The target, a carrier domain-containing protein from Actinomycetes (possibly a single domain of it): MTELPSTELPSTTATGTDLDGDPVEVVEAVWARALDMETIDPDDGFFDLGATSTMIVDVVRVLRGRWPDLRIVDVFAHATVRQLAAFLGDG

The starting binder, a nanobody (VHH): QLQLVESGGGLVQAGGSLRLSCTASGSPGDAGWFRQGPGKEREFVAYISESDGGTYYADSVKGRFTISRDNAKNTLYLQMNSLKSEDTAVYYCAAFREVYGDLFLVWGKGTRVTVSS

Predicted starting complex, target first:
Amino acid sequence: MTELPSTELPSTTATGTDLDGDPVEVVEAVWARALDMETIDPDDGFFDLGATSTMIVDVVRVLRGRWPDLRIVDVFAHATVRQLAAFLGDG
Amino acid sequence: QLQLVESGGGLVQAGGSLRLSCTASGSPGDAGWFRQGPGKEREFVAYISESDGGTYYADSVKGRFTISRDNAKNTLYLQMNSLKSEDTAVYYCAAFREVYGDLFLVWGKGTRVTVSS
Repeated sequence: MTELPSTELPSTTATGTDLDGDPVEVVEAVWARALDMETIDPDDGFFDLGATSTMIVDVVRVLRGRWPDLRIVDVFAHATVRQLAAFLGDG
Repeated sequence: QLQLVESGGGLVQAGGSLRLSCTASGSPGDAGWFRQGPGKEREFVAYISESDGGTYYADSVKGRFTISRDNAKNTLYLQMNSLKSEDTAVYYCAAFREVYGDLFLVWGKGTRVTVSS
């Protein structure tokens, strides 16, 4: 969906089941769905794979279902599946 | 309502430079530049974090483009050097707003950059 901002919430039907696994697997699945890919190499950059601004917002909204403090800047700072999963699993 | 107005686009020869500006009607928060080439979706170009001033770039522009901001003027800049024909696009300023826990994008109108060979 490339419509104008914020009328669609991607996670309204995904109430925790896709979010309960290992962070690497969860982050990969969420991003793969947003990018319409079967899988993502954990070391490939989201933006090299074609992530759009709408995809970033949607992914952050979905991942906030488990990590409510996730910020947009965190995705830019940790721009691969491996990097973002390590950031989210910290502790 | 936050409004964003881009300027500085135009026609430039390959290898040349151009500086884009984005003036916001209030503090834009986290902000960045995106671009849309012909027949493409908007793609990320550069992002600057309000909290720590960190900057982030698409690989295709690293080393050539520099994002900066002047918080006193609510203005975001994109310095574009060593321009290539593939940089031809409409360039959009974007602000990432959080309101009551919800994330919103605010877009400018865009400014056109054409790089001739």

The site on the target was mostly helical. Its hydrophobic surface included Phe47, Ile56, Val57, Val60, Ile72, Val73, Phe76 and Ala77, accompanied by the polar Ser53 and the charged Asp48, Arg61 and Arg64. Loops contributed Thr52 and Arg71. Numbering here runs sequentially along each chain and follows no antibody scheme. All structures and outcomes were computed, so they are predictions of binding and not measurements.

In the starting complex, the binder's Phe44, Tyr47, Ser49 and Tyr56 covered the target's surface around Val73 and Phe76, while its Phe34 and Trp107 rested on target Ser53. Binder residues Phe96, Leu103 and Leu105, in and beside the third binding loop, lay over the target's Val57, Val60 and Ile72, and binder Glu98 paired with target Arg64. This design was the first baseline. Each mutant was made from the current baseline and compared with it, and its mutations were carried forward only if it ranked higher.

The first mutant combined E98K with L105G, and it ranked lower. Glu98 had formed a salt bridge with the target's Arg64, and Leu105 had lain against the target's Ser53 and Val57. The mutant could not be placed on the target with confidence. Lysine would bring a positive charge toward an arginine, and glycine has no side chain to fill the space left by leucine, so either mutation could have been responsible.

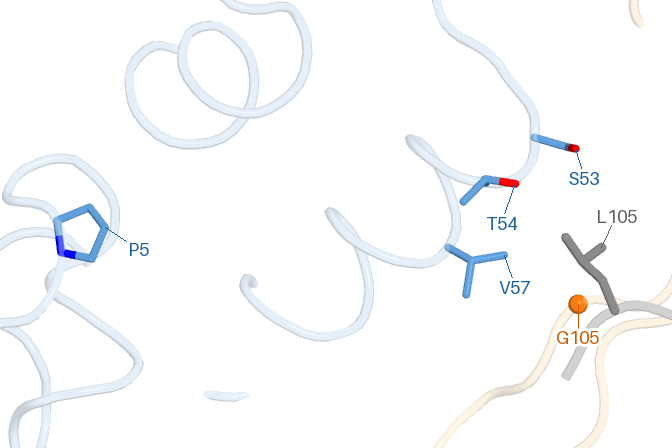
L105G is shown near target Ser53, Thr54 and Val57, with the old side chain in gray, the new residue in orange and the target's residues in blue. These views use one predicted model apiece and draw its polar contacts as dashes; the description keeps to bonds found in a majority of the models.

With D30N, the modelled interaction got weaker. Asp30 had only grazed the target's Val73, yet exchanging its carboxylate for a neutral amide of similar size left no reliable binding arrangement. So faint a contact did not explain the result.

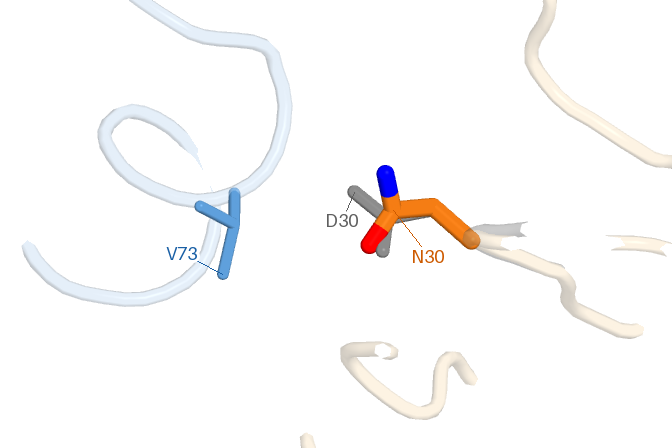
D30N is shown beside target Val73, with the mutant laid onto the earlier design's pose.

E98D left the ranking about the same. Aspartate is one methylene shorter than glutamate but has the same negative charge, and it still formed the salt bridge with the target's Arg64. The pairing evidently tolerated a change in reach, perhaps because arginine is long and flexible. The baseline kept Glu98.

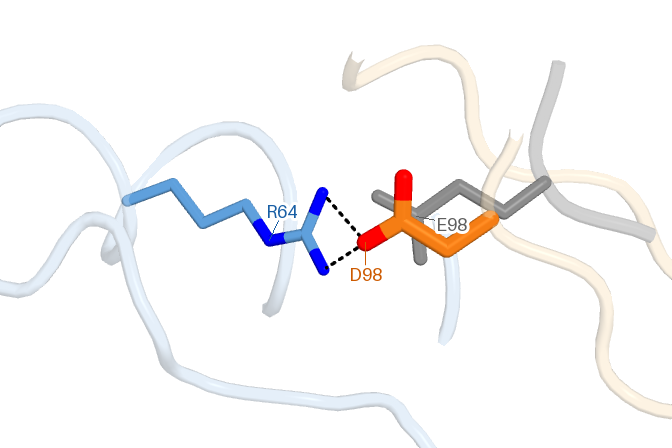
E98D is shown with target Arg64.

The predicted effect of E98Q was negative. Glutamine has nearly the shape of glutamate and can form hydrogen bonds, but without a charge it cannot form a salt bridge with the target's Arg64, and the binder's placement became uncertain. Read alongside E98D, this suggested that charge mattered more than length at position 98.

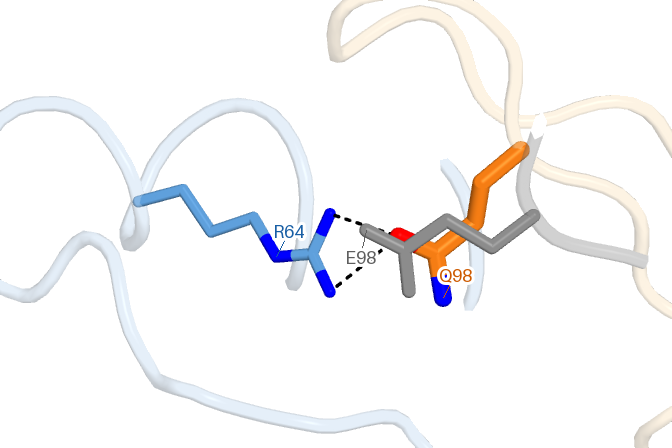
E98Q is shown with target Arg64.

L105M was roughly neutral in the ranking. Methionine, another hydrophobic side chain of similar volume, took over leucine's contacts with the target's Ser53 and Val57. Elsewhere, binder Ser49 lost its packing against target Val73, with no evident net cost. Leu105 stayed in the baseline.

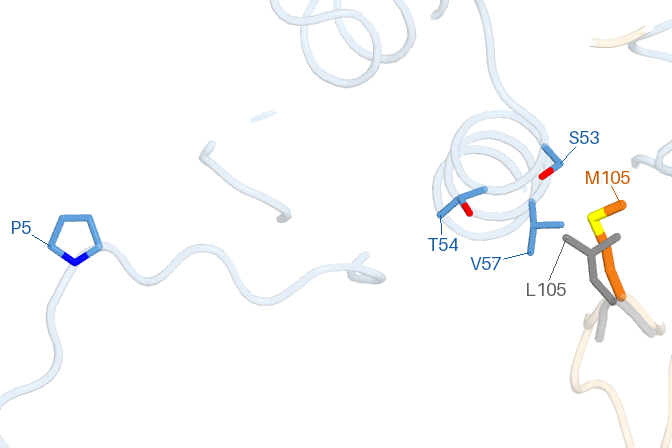
L105M is shown among target Pro5, Ser53, Thr54 and Val57.

The Y47N mutant ranked lower. Tyr47 had spread its ring across the target's Ile72, Val73 and Phe76, and with asparagine there no dependable complex emerged. A small polar amide is probably a poor cover for such a broad hydrophobic patch.

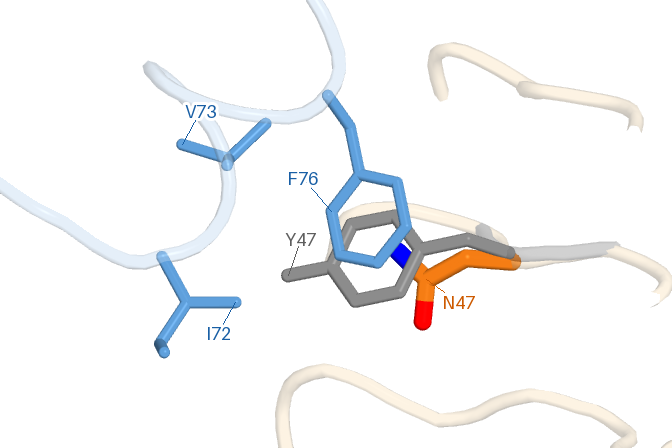
Y47N is shown against target Ile72, Val73 and Phe76, with the mutant superimposed on the earlier design's pose.

When F96I and F104G were made together, the modelled interaction got weaker. Phe96 had pressed against the target's Val57 and Ile72, whereas Phe104 had made no consistent contact with the target. The mutant had no well-defined position. Isoleucine may have fitted less well than the ring, or glycine may have loosened the binding loop, but the pair did not separate these possibilities.

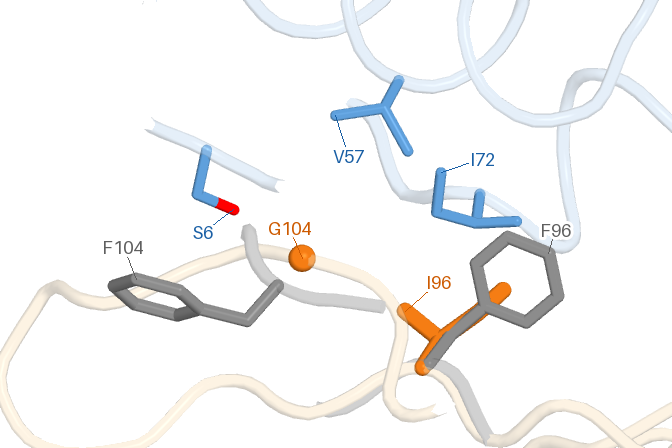
F96I and F104G are shown with target Ser6, Val57 and Ile72, with the mutant laid onto the earlier design's pose.

D30I had a negative predicted effect. A hydrophobic side chain might seem a natural partner for the target's Val73, which Asp30 only brushed, but the prediction no longer settled on a trustworthy complex. As with D30N, the contacts offered no clear reason why this baseline preferred aspartate.

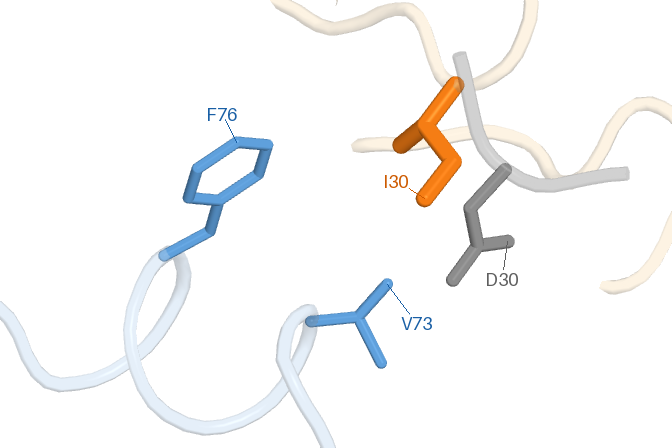
D30I is shown near target Val73 and Phe76.

E98V ranked below the baseline. Valine is short, branched and nonpolar, so it could not replace the salt bridge to the target's Arg64, and the binding geometry became uncertain. This added to the evidence that position 98 needed an acid.

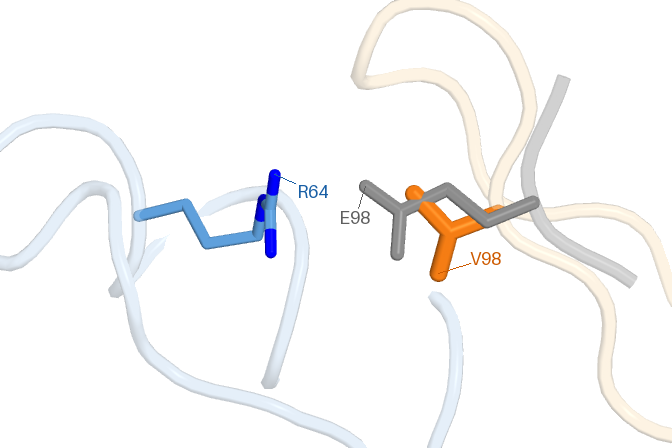
E98V is shown with target Arg64.

The next mutant paired F96E with F104W, and the modelled interaction got stronger. Where Phe96 had touched the target's Val57 and Ile72, Glu96 lay against its Arg71 and Ile72 and formed hydrogen bonds to the backbone of Ile72 and Val73. A carboxylate can accept hydrogen bonds from backbone NH groups, so even a stretch of hydrophobic residues can offer a polar foothold. Trp104 made glancing contact with target Arg61, where Phe104 had made no steady contact.

The surrounding interface shifted too. Binder Asp30 gained a salt bridge with target Arg71 and packed against Val73, and binder Phe34 reached target Phe76. In exchange, the binder's Tyr47, Ser49 and Leu105 lost their packing against the target's Ile72, Val73 and Ser53, respectively. The new hydrogen bonds were a plausible source of the gain, but neither mutation was tested alone. Both entered the baseline.

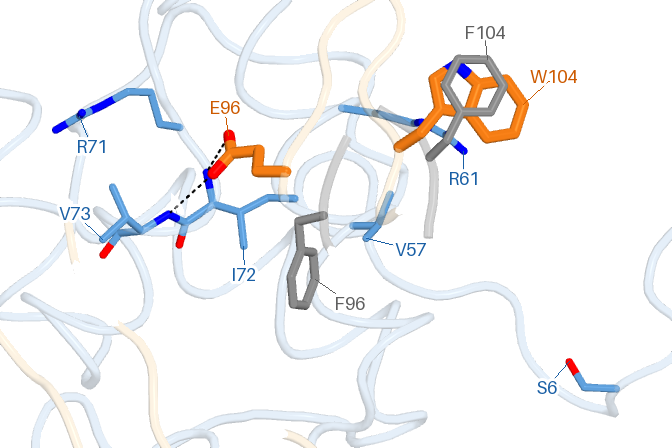
F96E and F104W are shown with target Val57, Arg61, Arg71, Ile72 and Val73.

On this new baseline, Y47L with S49T ranked lower. Leu47 still touched the target's Val73 and Phe76, as tyrosine had, while Thr49 lacked even the slight contact that serine had made with Val73. Binder Tyr56 also came away from target Phe76. The pair may have loosened the aromatic packing over this patch, although the share of each mutation was unclear.

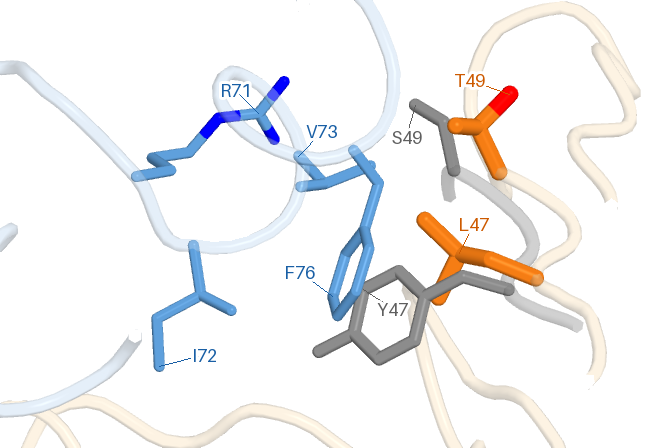
Y47L and S49T are shown beside target Arg71, Ile72, Val73 and Phe76.

The predicted effect of S49L plus L103D was strongly negative. Ser49 had been marginal to the interface, but Leu103 had nestled against the target's Val60 and Ile72 and made a backbone hydrogen bond to its Arg61. No credible complex remained. Burying a charge against nonpolar side chains is usually costly because it loses its surrounding water and gains no partner. Crowding by the larger Leu49 could also have contributed.

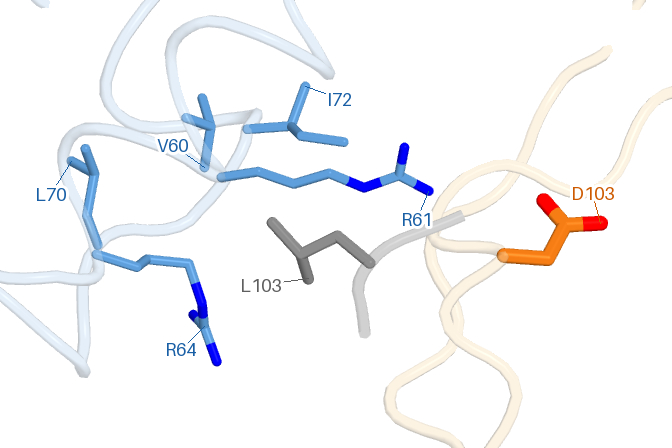
L103D is shown among target Val60, Arg61, Arg64, Leu70 and Ile72, with the mutant laid onto the earlier design's pose.

Y56I weakened the modelled interaction. In this baseline Tyr56 rested on the target's Phe76 and Ala77, and isoleucine kept Ala77 but traded Phe76 for Val73. Being hydrophobic was apparently not enough here, and the reach of the ring or its contact with another aromatic side chain probably mattered.

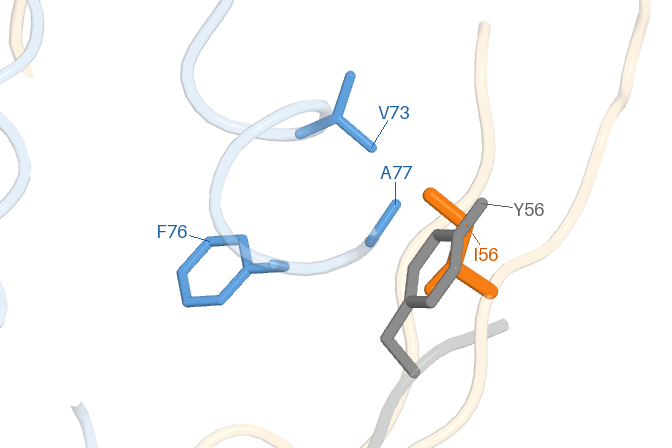
Y56I is shown with target Val73, Phe76 and Ala77.

A mutant carrying Y47T and E96W ranked far lower. It gave up both the tyrosine ring on the target's Val73 and Phe76 and the carboxylate bonded to the target's backbone at Ile72 and Val73, and it could not be positioned reliably. Threonine covers much less surface than tyrosine, while bulky tryptophan cannot accept those hydrogen bonds. Either loss, or both, could have caused the drop.

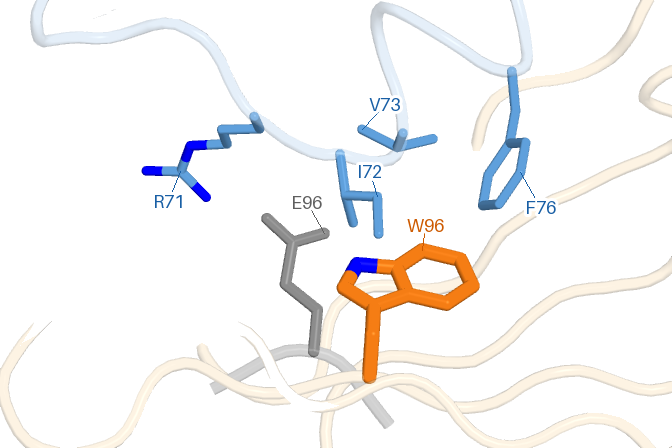
E96W is shown near target Arg71, Ile72, Val73 and Phe76.

With S51W and L103D together, the modelled interaction got much weaker. Ser51 had made no lasting contact with the target, whereas Leu103 had sat on the target's Val60 and Ile72, and again no convincing arrangement was found. The two mutants containing L103D had both fallen sharply, which cast suspicion on the aspartate, though it was never tested by itself.

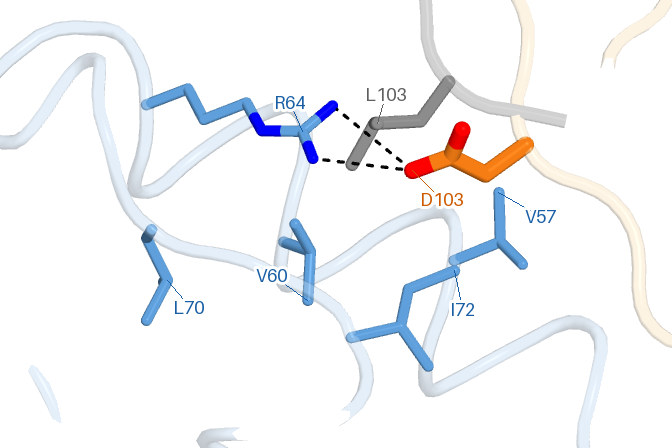
L103D is shown with target Val57, Val60, Arg64, Leu70 and Ile72.

L103P ranked higher. Proline kept leucine's contacts with the target's Val60 and Ile72 and the backbone hydrogen bond to Arg61, and it also packed against Arg61 and Arg64. Nearby, binder Gly101 gained a backbone hydrogen bond to target Arg64. Proline is nonpolar and its ring restricts the backbone, so it may have held the loop in a shape that fitted the helix while preserving the hydrophobic contact. Pro103 joined the baseline.

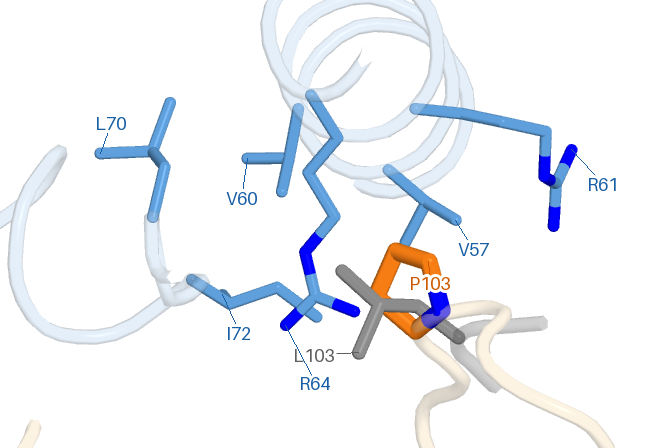
L103P is shown among target Val57, Val60, Arg61, Arg64, Leu70 and Ile72.

E96Q combined with L105W had a large negative predicted effect. Glu96 had been bonded to the target's backbone at Ile72 and Val73, and Leu105 had lain against the target's Val57 and Ile72. The mutant's position on the target was unresolved. Neutral glutamine generally accepts hydrogen bonds less strongly than glutamate, and tryptophan may have been too large for a position that had earlier accepted methionine. The two effects could not be told apart.

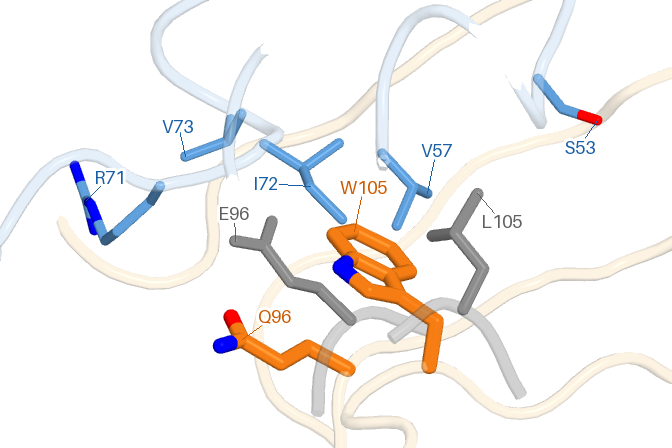
L105W and E96Q are shown with target Ser53, Val57, Arg71, Ile72 and Val73, with the mutant superimposed on the earlier design's pose.

D30N was then made on the current baseline, and its predicted effect was positive. Asn30 stayed against the target's Val73 but gave up the salt bridge to Arg71, and binder Glu96 also lost its contact with that arginine. These losses did not explain the gain. The same mutation had ranked lower in the starting design, a reminder that a substitution's effect can depend on the rest of the sequence, and that a salt bridge is not always worth keeping. Asn30 was carried forward.

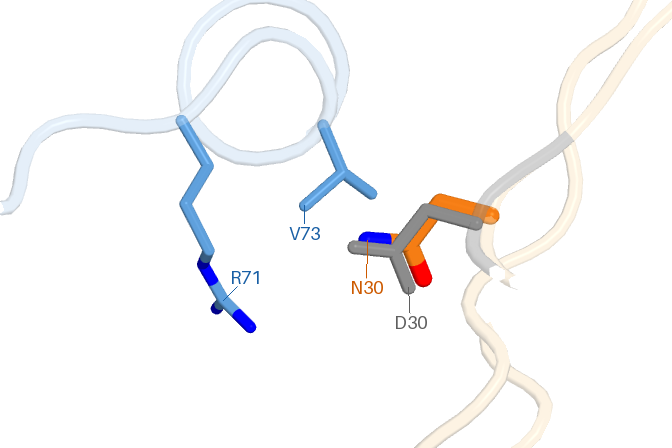
D30N is shown with target Arg71 and Val73.

Y47M together with E98W ranked far below the baseline. Met47 kept tyrosine's contact with the target's Phe76 but lost Val73. Trp98 lay against the target's Arg64 and Arg71 in place of the salt bridge, and binder Glu96 lost its hydrogen bond to the backbone of target Val73. The added tryptophan contact apparently did not make up for these losses, though the drop could not be assigned to one mutation. Neither was kept.

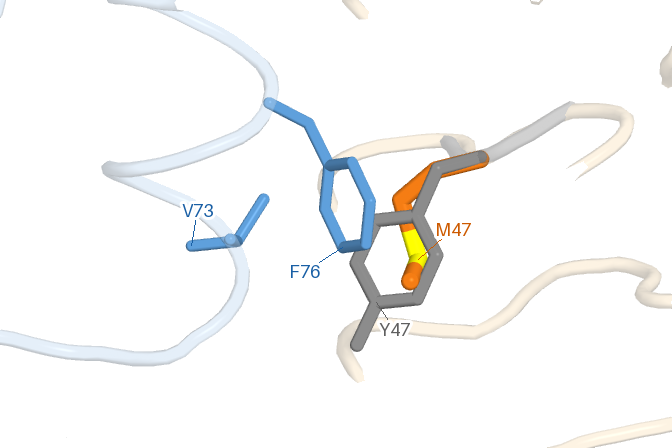
Y47M is shown beside target Val73 and Phe76, with the old binder laid onto the new pose.

The best design overall therefore carried D30N, F96E, L103P and F104W. It ranked far higher than the starting nanobody, and its interface was predicted with moderate confidence.

Its sequence: QLQLVESGGGLVQAGGSLRLSCTASGSPGNAGWFRQGPGKEREFVAYISESDGGTYYADSVKGRFTISRDNAKNTLYLQMNSLKSEDTAVYYCAAEREVYGDPWLVWGKGTRVTVSS

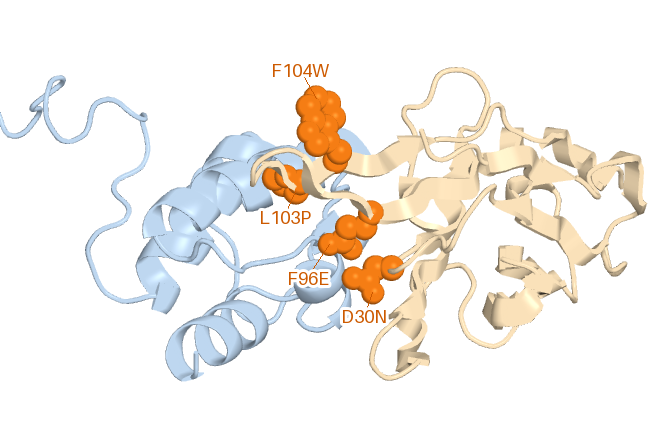
The whole final complex is shown with the target in pale blue, the binder in pale orange and the side chains that differ from the start as orange spheres.

Taken together, the predictions favored a binder that covered this target's hydrophobic surface and added well-placed polar contacts. Tyrosines at binder positions 47 and 56 suited the target's Val73, Phe76 and Ala77, and every mutant that replaced either ranked lower. Proline was preferred at binder position 103, against target Val60, Arg61, Arg64 and Ile72, and a medium-sized hydrophobic residue, leucine or methionine, suited position 105 beside target Val57. The binder's Phe34, Phe44 and Trp107 supplied further packing but were never varied, and neither was its Asp59, which remained close to the like charge of target Asp48.

Among the polar contacts, the predictions favored an acid at binder position 98 to pair with target Arg64, and glutamate at 96, introduced together with Trp104, to meet the target's backbone at Ile72 and Val73. Asparagine at binder position 30 was favored only in the later background. The changes to avoid were removing the negative charge at 98 and replacing the rings at 47 or 56 with smaller side chains. On the less direct evidence of paired mutations, the predictions also disfavored aspartate at 103, glycine or tryptophan at 105, and glutamine or tryptophan in place of Glu96.